# Mutating a nanobody against a bacterial SpoIIAA-like protein

The starting design was a nanobody modelled with all three CDRs against a helix and a neighbouring strand of its target, a bacterial SpoIIAA-like protein. Structures and outcomes here were all computed, not measured.

Target: MTTVLQFEFGKVEIFDFYIVTTMKEGIIVIPEYNNELINVANKYFKNKPFAYITNRVNSYSVDPKIYIETSKIKNLVAFAVVTKEAINMSNVEVEKIFLKKPFQQFETLDEAIYWAKHIIKDTTVA

Starting nanobody: QVQLVESGGGLVQAGGSLRLSCAASRRGYVIFSTAWFRQAPGKEREFVAKIIGYDDRTTYGDSVKGRFTISRDNAEYLVYLQMDSLKPEDTAVYYCAAYLRPLRYDGGGGYTYWGQGTQVTVSS

Computed backbone of the complex, before any changes:
């Protein structure tokens, strides 16, 4: 069972320990959109650790300053980017500089979810 | 450093069975897939079997389909290769290989690590 939230920037799908975001084609992701992530974290996860997975199937740009506030979300414990495009891999390296969370890139959603599950387990053991 | 250790090799009569094990010796990694390969003297290394970590999907080389079964035990970080109906042509050094990523590494992609191999000899 999944909950799907629609926003002006795209959609957010809510799962048991992670969310999957899909941004609209051509959008500029700006720091103000982090308010919606904070609301999702509070409403659906409260203090329970969760992972953020962005499924980059569309072309869009990100203001990396958004990650300064994203890093402050205590129960966000893992950030994953799903893409097969080489150009997106270079952009991810720049984004990693701003986000102070475990951050990895994968070619498939299944790999990202699997990695996120292991981070969740490791975080609760620590 | 990641270490993969194979065990379970040995000498067996044709028609017999053996079970190989591959153990990872370090934590702090996520293993996405594990595969078995084999190499007979004077031949190229041959793919035997692979198992995917997140869905247990398996793939087999044509020469071993129906005779070999790959499986894993998540609690012990073990991957098994059950080899039944063994033939003299299955004689080889068997290697396990794992594709993995560090859990908290923030650079490039994953890496493939190889074990040192275990000898399987099938006599007539």
């Amino acid at each position: 069972m999944t909950t799907v939230l629609q926003f002006e920037f795209g959609k957010v799908e809510i799962f048991d320990f992670y969310i999957v975001t899909t941004m609209k084609e051509g959008i500029i992701v700006i720091p103000e959109y982090n308010n919606e992530l904070i609301n999702v974290a509070n409403k659906y996860f409260k203090n329970k650790p969760f992972a953020y997975i962005t499924n980059r199937v569309n072309s869009y740009s990100v203001d990396p300053k958004i990650y300064i506030e994203t890093s402050k979300i205590k129960n966000l414990v893992a950030f994953a980017v799903v893409t097969k495009e080489a150009i997106n891999m270079s952009n991810v390296e720049v984004e990693k500089i701003f986000l102070k969370k475990p951050f990895q890139q994968f070619e498939t959603l299944d790999e990202a979810i699997y990695w996120a599950k292991h981070i969740i387990k490791d975080t609760t053991v620590a | 450093q990641v270490q993969l250790v194979e065990s379970g090799g040995g000498l067996v009569q044709a028609g017999g069975s053996l079970r190989l094990s591959c153990a990872a010796s370090r934590r702090g990694y996520v293993i996405f897939s594990t595969a078995w390969f084999r190499q007979a003297p004077g031949k190229e290394r041959e793919f035997v079997a692979k198992i995917i970590g997140y869905d247990d999907r398996t793939t087999y080389g044509d020469s071993v389909k129906g005779r070999f079964t790959i499986s894993r035990d998540n609690a012990e970080y073990l991957v098994y290769l059950q080899m039944d109906s063994l033939k003299p042509e299955d004689t080889a050094v068997y290697y396990c290989a794992a594709y993995l990523r560090p859990l908290r590494y923030d650079g490039g992609g994953g890496y493939t690590y190889w074990g040192q191999g275990t000898q399987v000899t099938v006599s007539s």

Numbering is sequential along each chain, not an antibody scheme. In CDR1, V30 lay against target Y114 and H118, and F32 against F106, E111 and Y114. In CDR2, G53 and Y54 also met target Y114. CDR3 hydrogen-bonded to the strand at target Q104 and Q105, while its L103 and R104 reached the helix around I119 and D122. Each mutant was built from, and compared with, the best design so far, called the reference.

## G53M/D55N

Scoring G53M/D55N suggested better binding, and it became the reference. In CDR2, G53's backbone hydrogen bond to target Y114 gave way to a glancing methionine contact, while position 55 had no steady partner before or after. CDR3 also lost a hydrogen bond to target Q104 and packing on I119, so the contacts don't explain the gain.

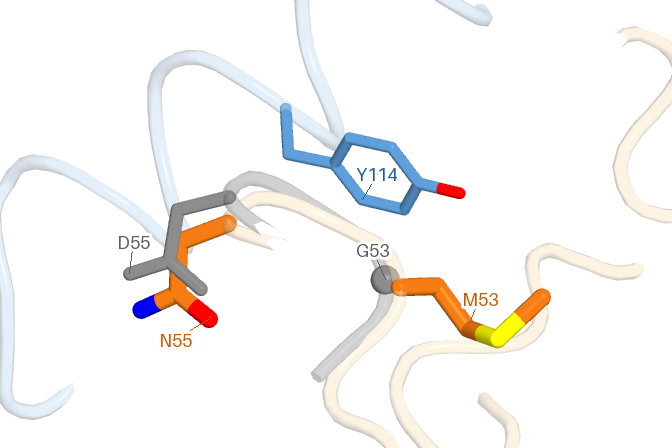
G53M/D55N near target Y114, with old side chains gray, new ones orange and target residues blue. Each close-up shows one of several predicted models, with close polar atoms joined by dashes; the description keeps to bonds found in a majority of the models.

## R101P/R104Y/D106S

Against R101P/R104Y/D106S, the reference remained by far the better predicted binder. The mutant could not be placed reliably. These CDR3 mutations removed R101's side chain from target Q105 and F106, R104's salt bridge to D122, and the aspartate beside K96. Their effects could not be separated.

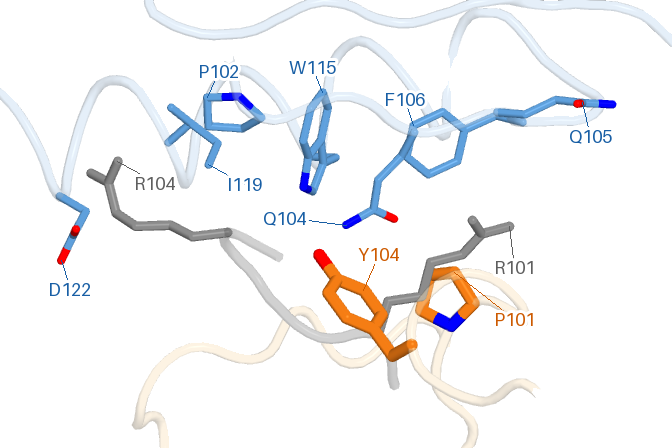
R101P and R104Y overlaid on the earlier pose, near target Q105, F106 and D122.

## V30I/M53G/R101Q

The V30I/M53G/R101Q set ranked far below the reference in predicted binding, with no dependable pose. It enlarged the residue against target Y114 and H118, restored glycine at 53, and again replaced the arginine on the strand, a possible common cause.

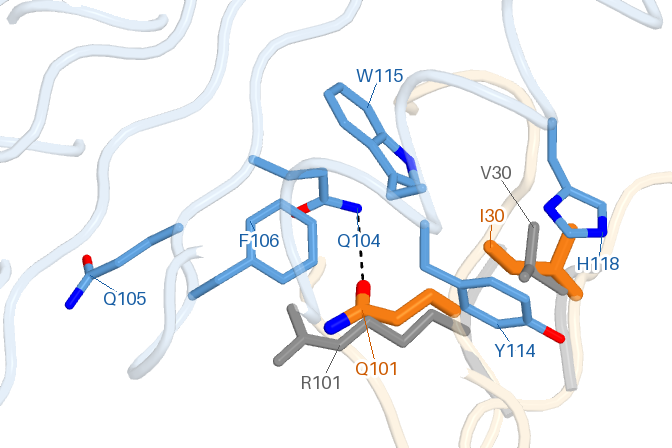
V30I and R101Q near target Q105, F106, Y114 and H118.

## R101V

With R101V alone in place, predicted binding fell sharply and the pose became uncertain. Valine cannot reproduce arginine's side-chain hydrogen bond to the backbone of target Q105, which suggests this reference depended on that anchor.

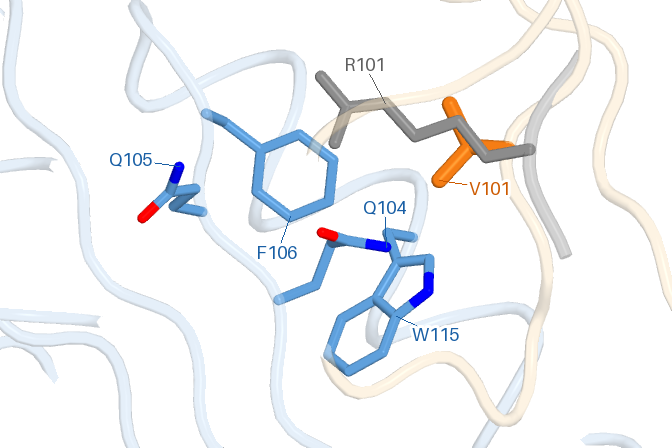
R101V beside target Q104, Q105, F106 and W115.

## F32M/I52D/R101V

All told, F32M/I52D/R101V was predicted to bind more strongly, and became the reference. V101 now packed against target Q104, F106 and W115. M32 kept phenylalanine's partners, and position 52 in CDR2 still had none.

Binder P102 moved its backbone hydrogen bond from target Q104 to W115, and binder Y105 settled against K100, while binder I31 and E76 lost hydrogen bonds to Y114. Valine evidently needed one or both companion mutations. Perhaps flexible methionine let CDR3 reseat, but that was not isolated.

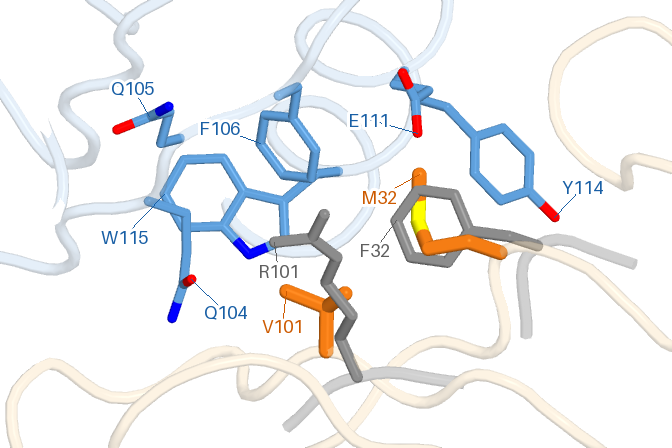
F32M and R101V near target Q104, F106, E111, Y114 and W115.

## D106G

The D106G mutant was a keeper, with better predicted binding. By now this CDR3 position had no steady target contact, and glycine added none. Extra backbone freedom or the loss of a charge may have helped indirectly.

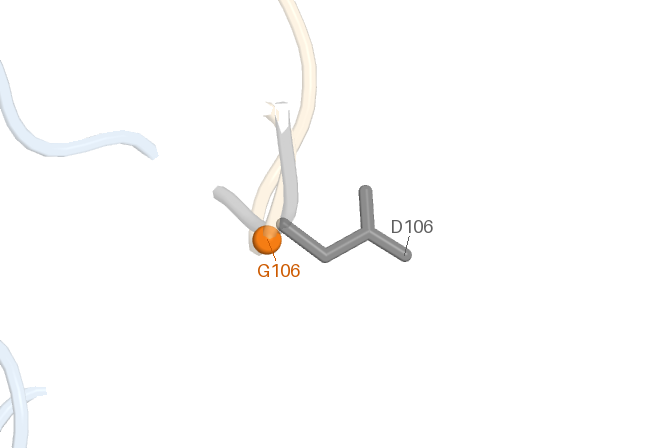
D106G, with no target residue close enough to draw.

## V30M/N55W/L103W

Scoring V30M/N55W/L103W suggested much poorer binding, and no trustworthy pose emerged. V30 and L103 had both rested on target H118, while N55 had only brushed D110. Three larger side chains may have crowded the helix.

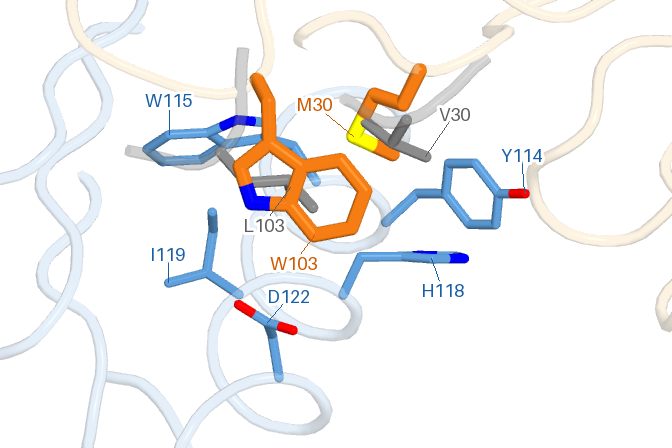
V30M and L103W near target Y114, W115, H118 and I119.

## Y54F

Y54F roughly matched the reference as a predicted binder and was not adopted. Phenylalanine covered target D110, E111 and Y114 as tyrosine had, so the hydroxyl seemed dispensable.

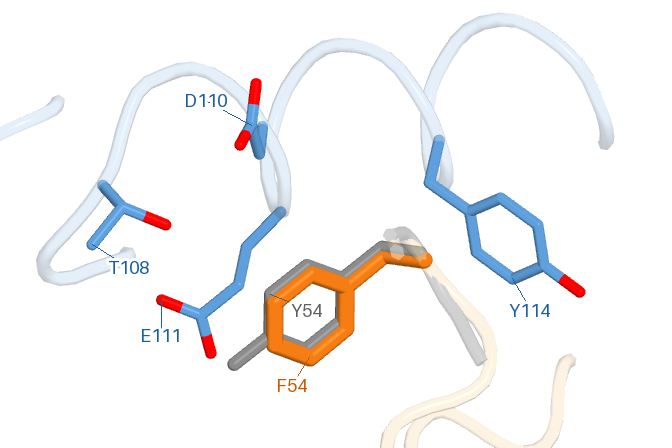
Y54F beside target D110, E111 and Y114.

## M53H

M53H stood about level with the reference in the predictions, so methionine stayed. Both side chains leaned on target Y114, suggesting that this contact tolerates different chemistries.

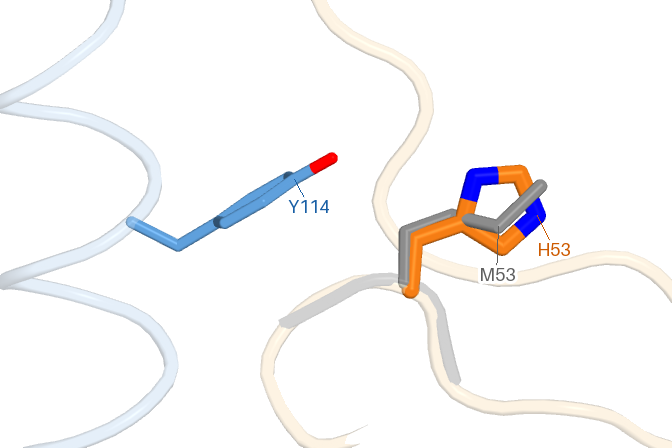
M53H beside target Y114.

## N55P/L103F

With N55P/L103F in place, predicted binding dropped steeply and the model found no reliable placement. Proline could have strained CDR2 near target D110, while phenylalanine added bulk where leucine had fitted against H118 and I119.

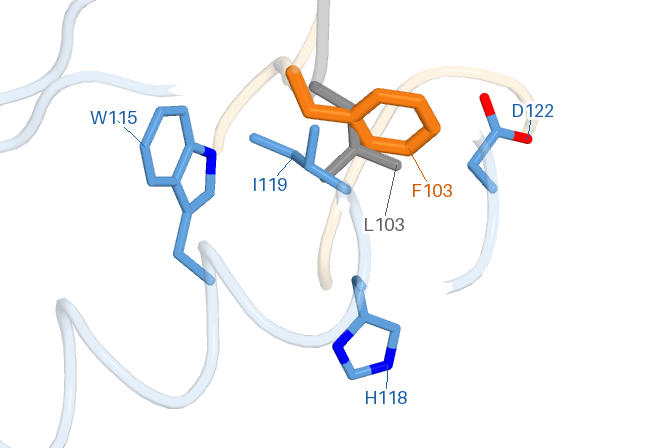
L103F near target W115, H118, I119 and D122.

## M53D/V101P/L103Y

Overall, M53D/V101P/L103Y was expected to bind far more weakly, and its pose was unresolved. It put a charge by target Y114, a proline at the F106/W115 contact and a ring by H118 and I119. Any of these could have hurt.

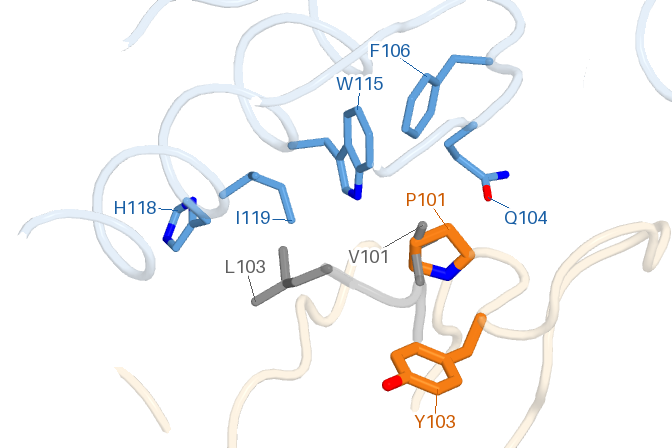
V101P and L103Y near target F106, W115, H118 and I119.

## M53H/R104Y

The M53H/R104Y mutant brought no clear predicted gain or loss and was set aside. H53 again lay on target Y114. Binder R104 by now only grazed target P102 and D122, and tyrosine grazed just P102. With M53H neutral alone, the arginine appeared unnecessary in this reference.

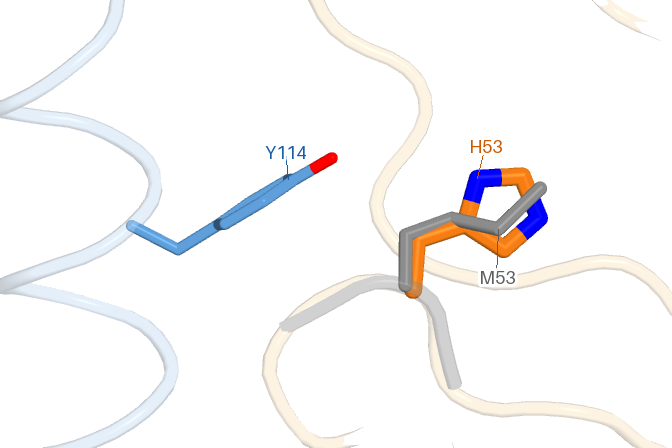
M53H beside target Y114.

## L103F

Scoring L103F alone suggested poorer binding. Leucine had packed on target H118 and I119, whereas phenylalanine lost H118 and met W115, I119 and D122. The flat ring apparently suited the site less well. The drop was milder than for N55P/L103F, implying that proline had added to that loss.

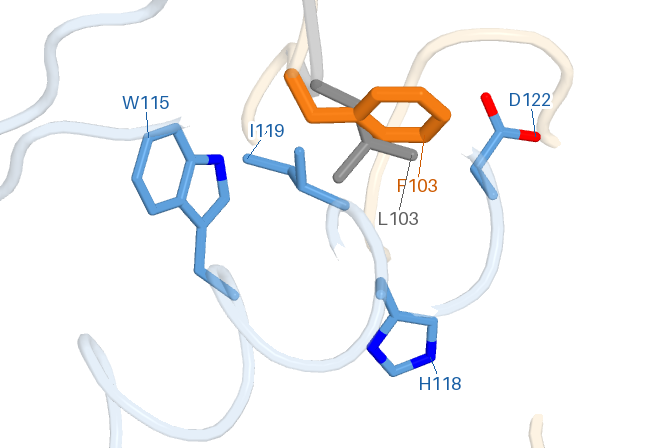
L103F among target W115, H118, I119 and D122.

## V30A/P102A/L103T

Compared with V30A/P102A/L103T, the reference was still the better predicted binder. A30 lost target Y114 and T103 lost H118. A102 kept the backbone hydrogen bond to target W115, and binder I31 regained one to Y114. Thinner hydrophobic coverage of the helix was a plausible cause.

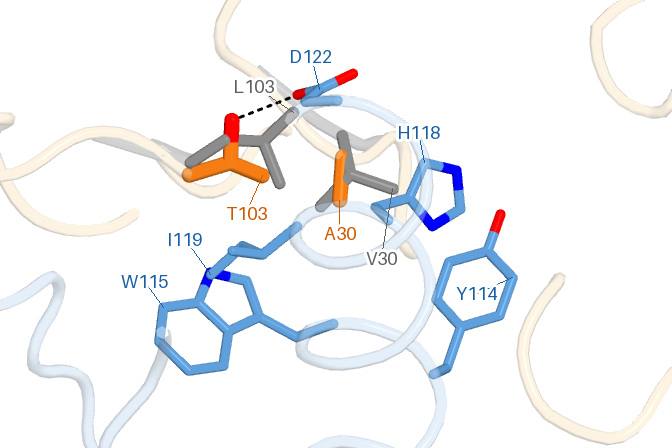
V30A and L103T near target Y114, H118 and I119.

## M32L/Y105G/G109D

M32L/Y105G/G109D fell far short of the reference in predicted binding. L32 kept methionine's partners, and D109 in CDR3 swapped a faint touch on target Q104 for a salt bridge to K96. However, Y105 had packed along the target's K100, K101 and P102 loop, which glycine hardly reached. That loss was the likeliest culprit, though it was not tested alone.

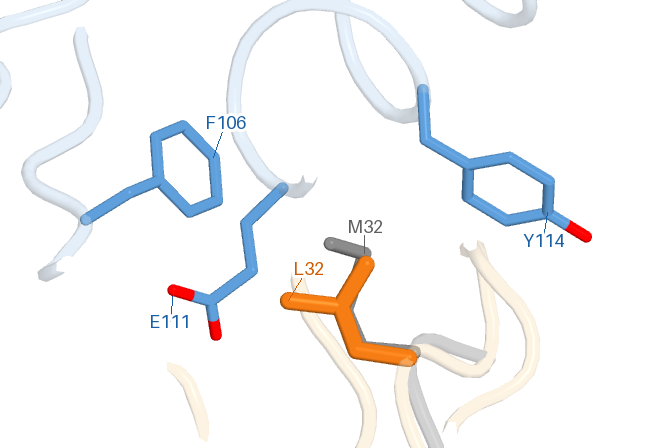
M32L beside target F106, E111 and Y114.

## The resulting design

The best design was the reference established by D106G. It carried F32M/I52D/G53M/D55N/R101V/D106G, had a confidently modelled interface, and was predicted to bind far better than the start.

Final nanobody: QVQLVESGGGLVQAGGSLRLSCAASRRGYVIMSTAWFRQAPGKEREFVAKIDMYNDRTTYGDSVKGRFTISRDNAEYLVYLQMDSLKPEDTAVYYCAAYLVPLRYGGGGGYTYWGQGTQVTVSS

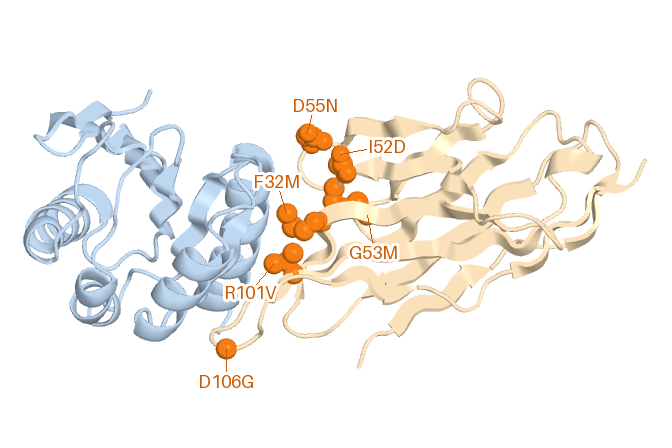
The final complex, with the target pale blue, the binder pale orange and side chains differing from the start as orange spheres.

## What the predictions favor

The predictions favor mostly nonpolar coverage of the target's helix and strand. Binder V30 and L103 supply medium aliphatic side chains across target Y114, H118 and I119. Leucine beat phenylalanine at 103, and every set that enlarged or shrank either residue did worse. M32 and V101 cover target F106 and its neighbours, but valine succeeded only alongside F32M/I52D.

Around target Y114, either methionine or histidine serves at binder 53, and either tyrosine or phenylalanine at 54. In CDR3, the predictions favor keeping Y105 against the target's lysine-bearing loop and glycine at 106, with backbone hydrogen bonds from binder P102 to target W115 and from binder G108 to target Q104.

They argue against aromatics at 103, against replacing R101 on its own and, less certainly, against proline at 55 or 101. Salt bridges were a poor guide, since the final design needed none and the mutant that gained one to target K96 still fared far worse.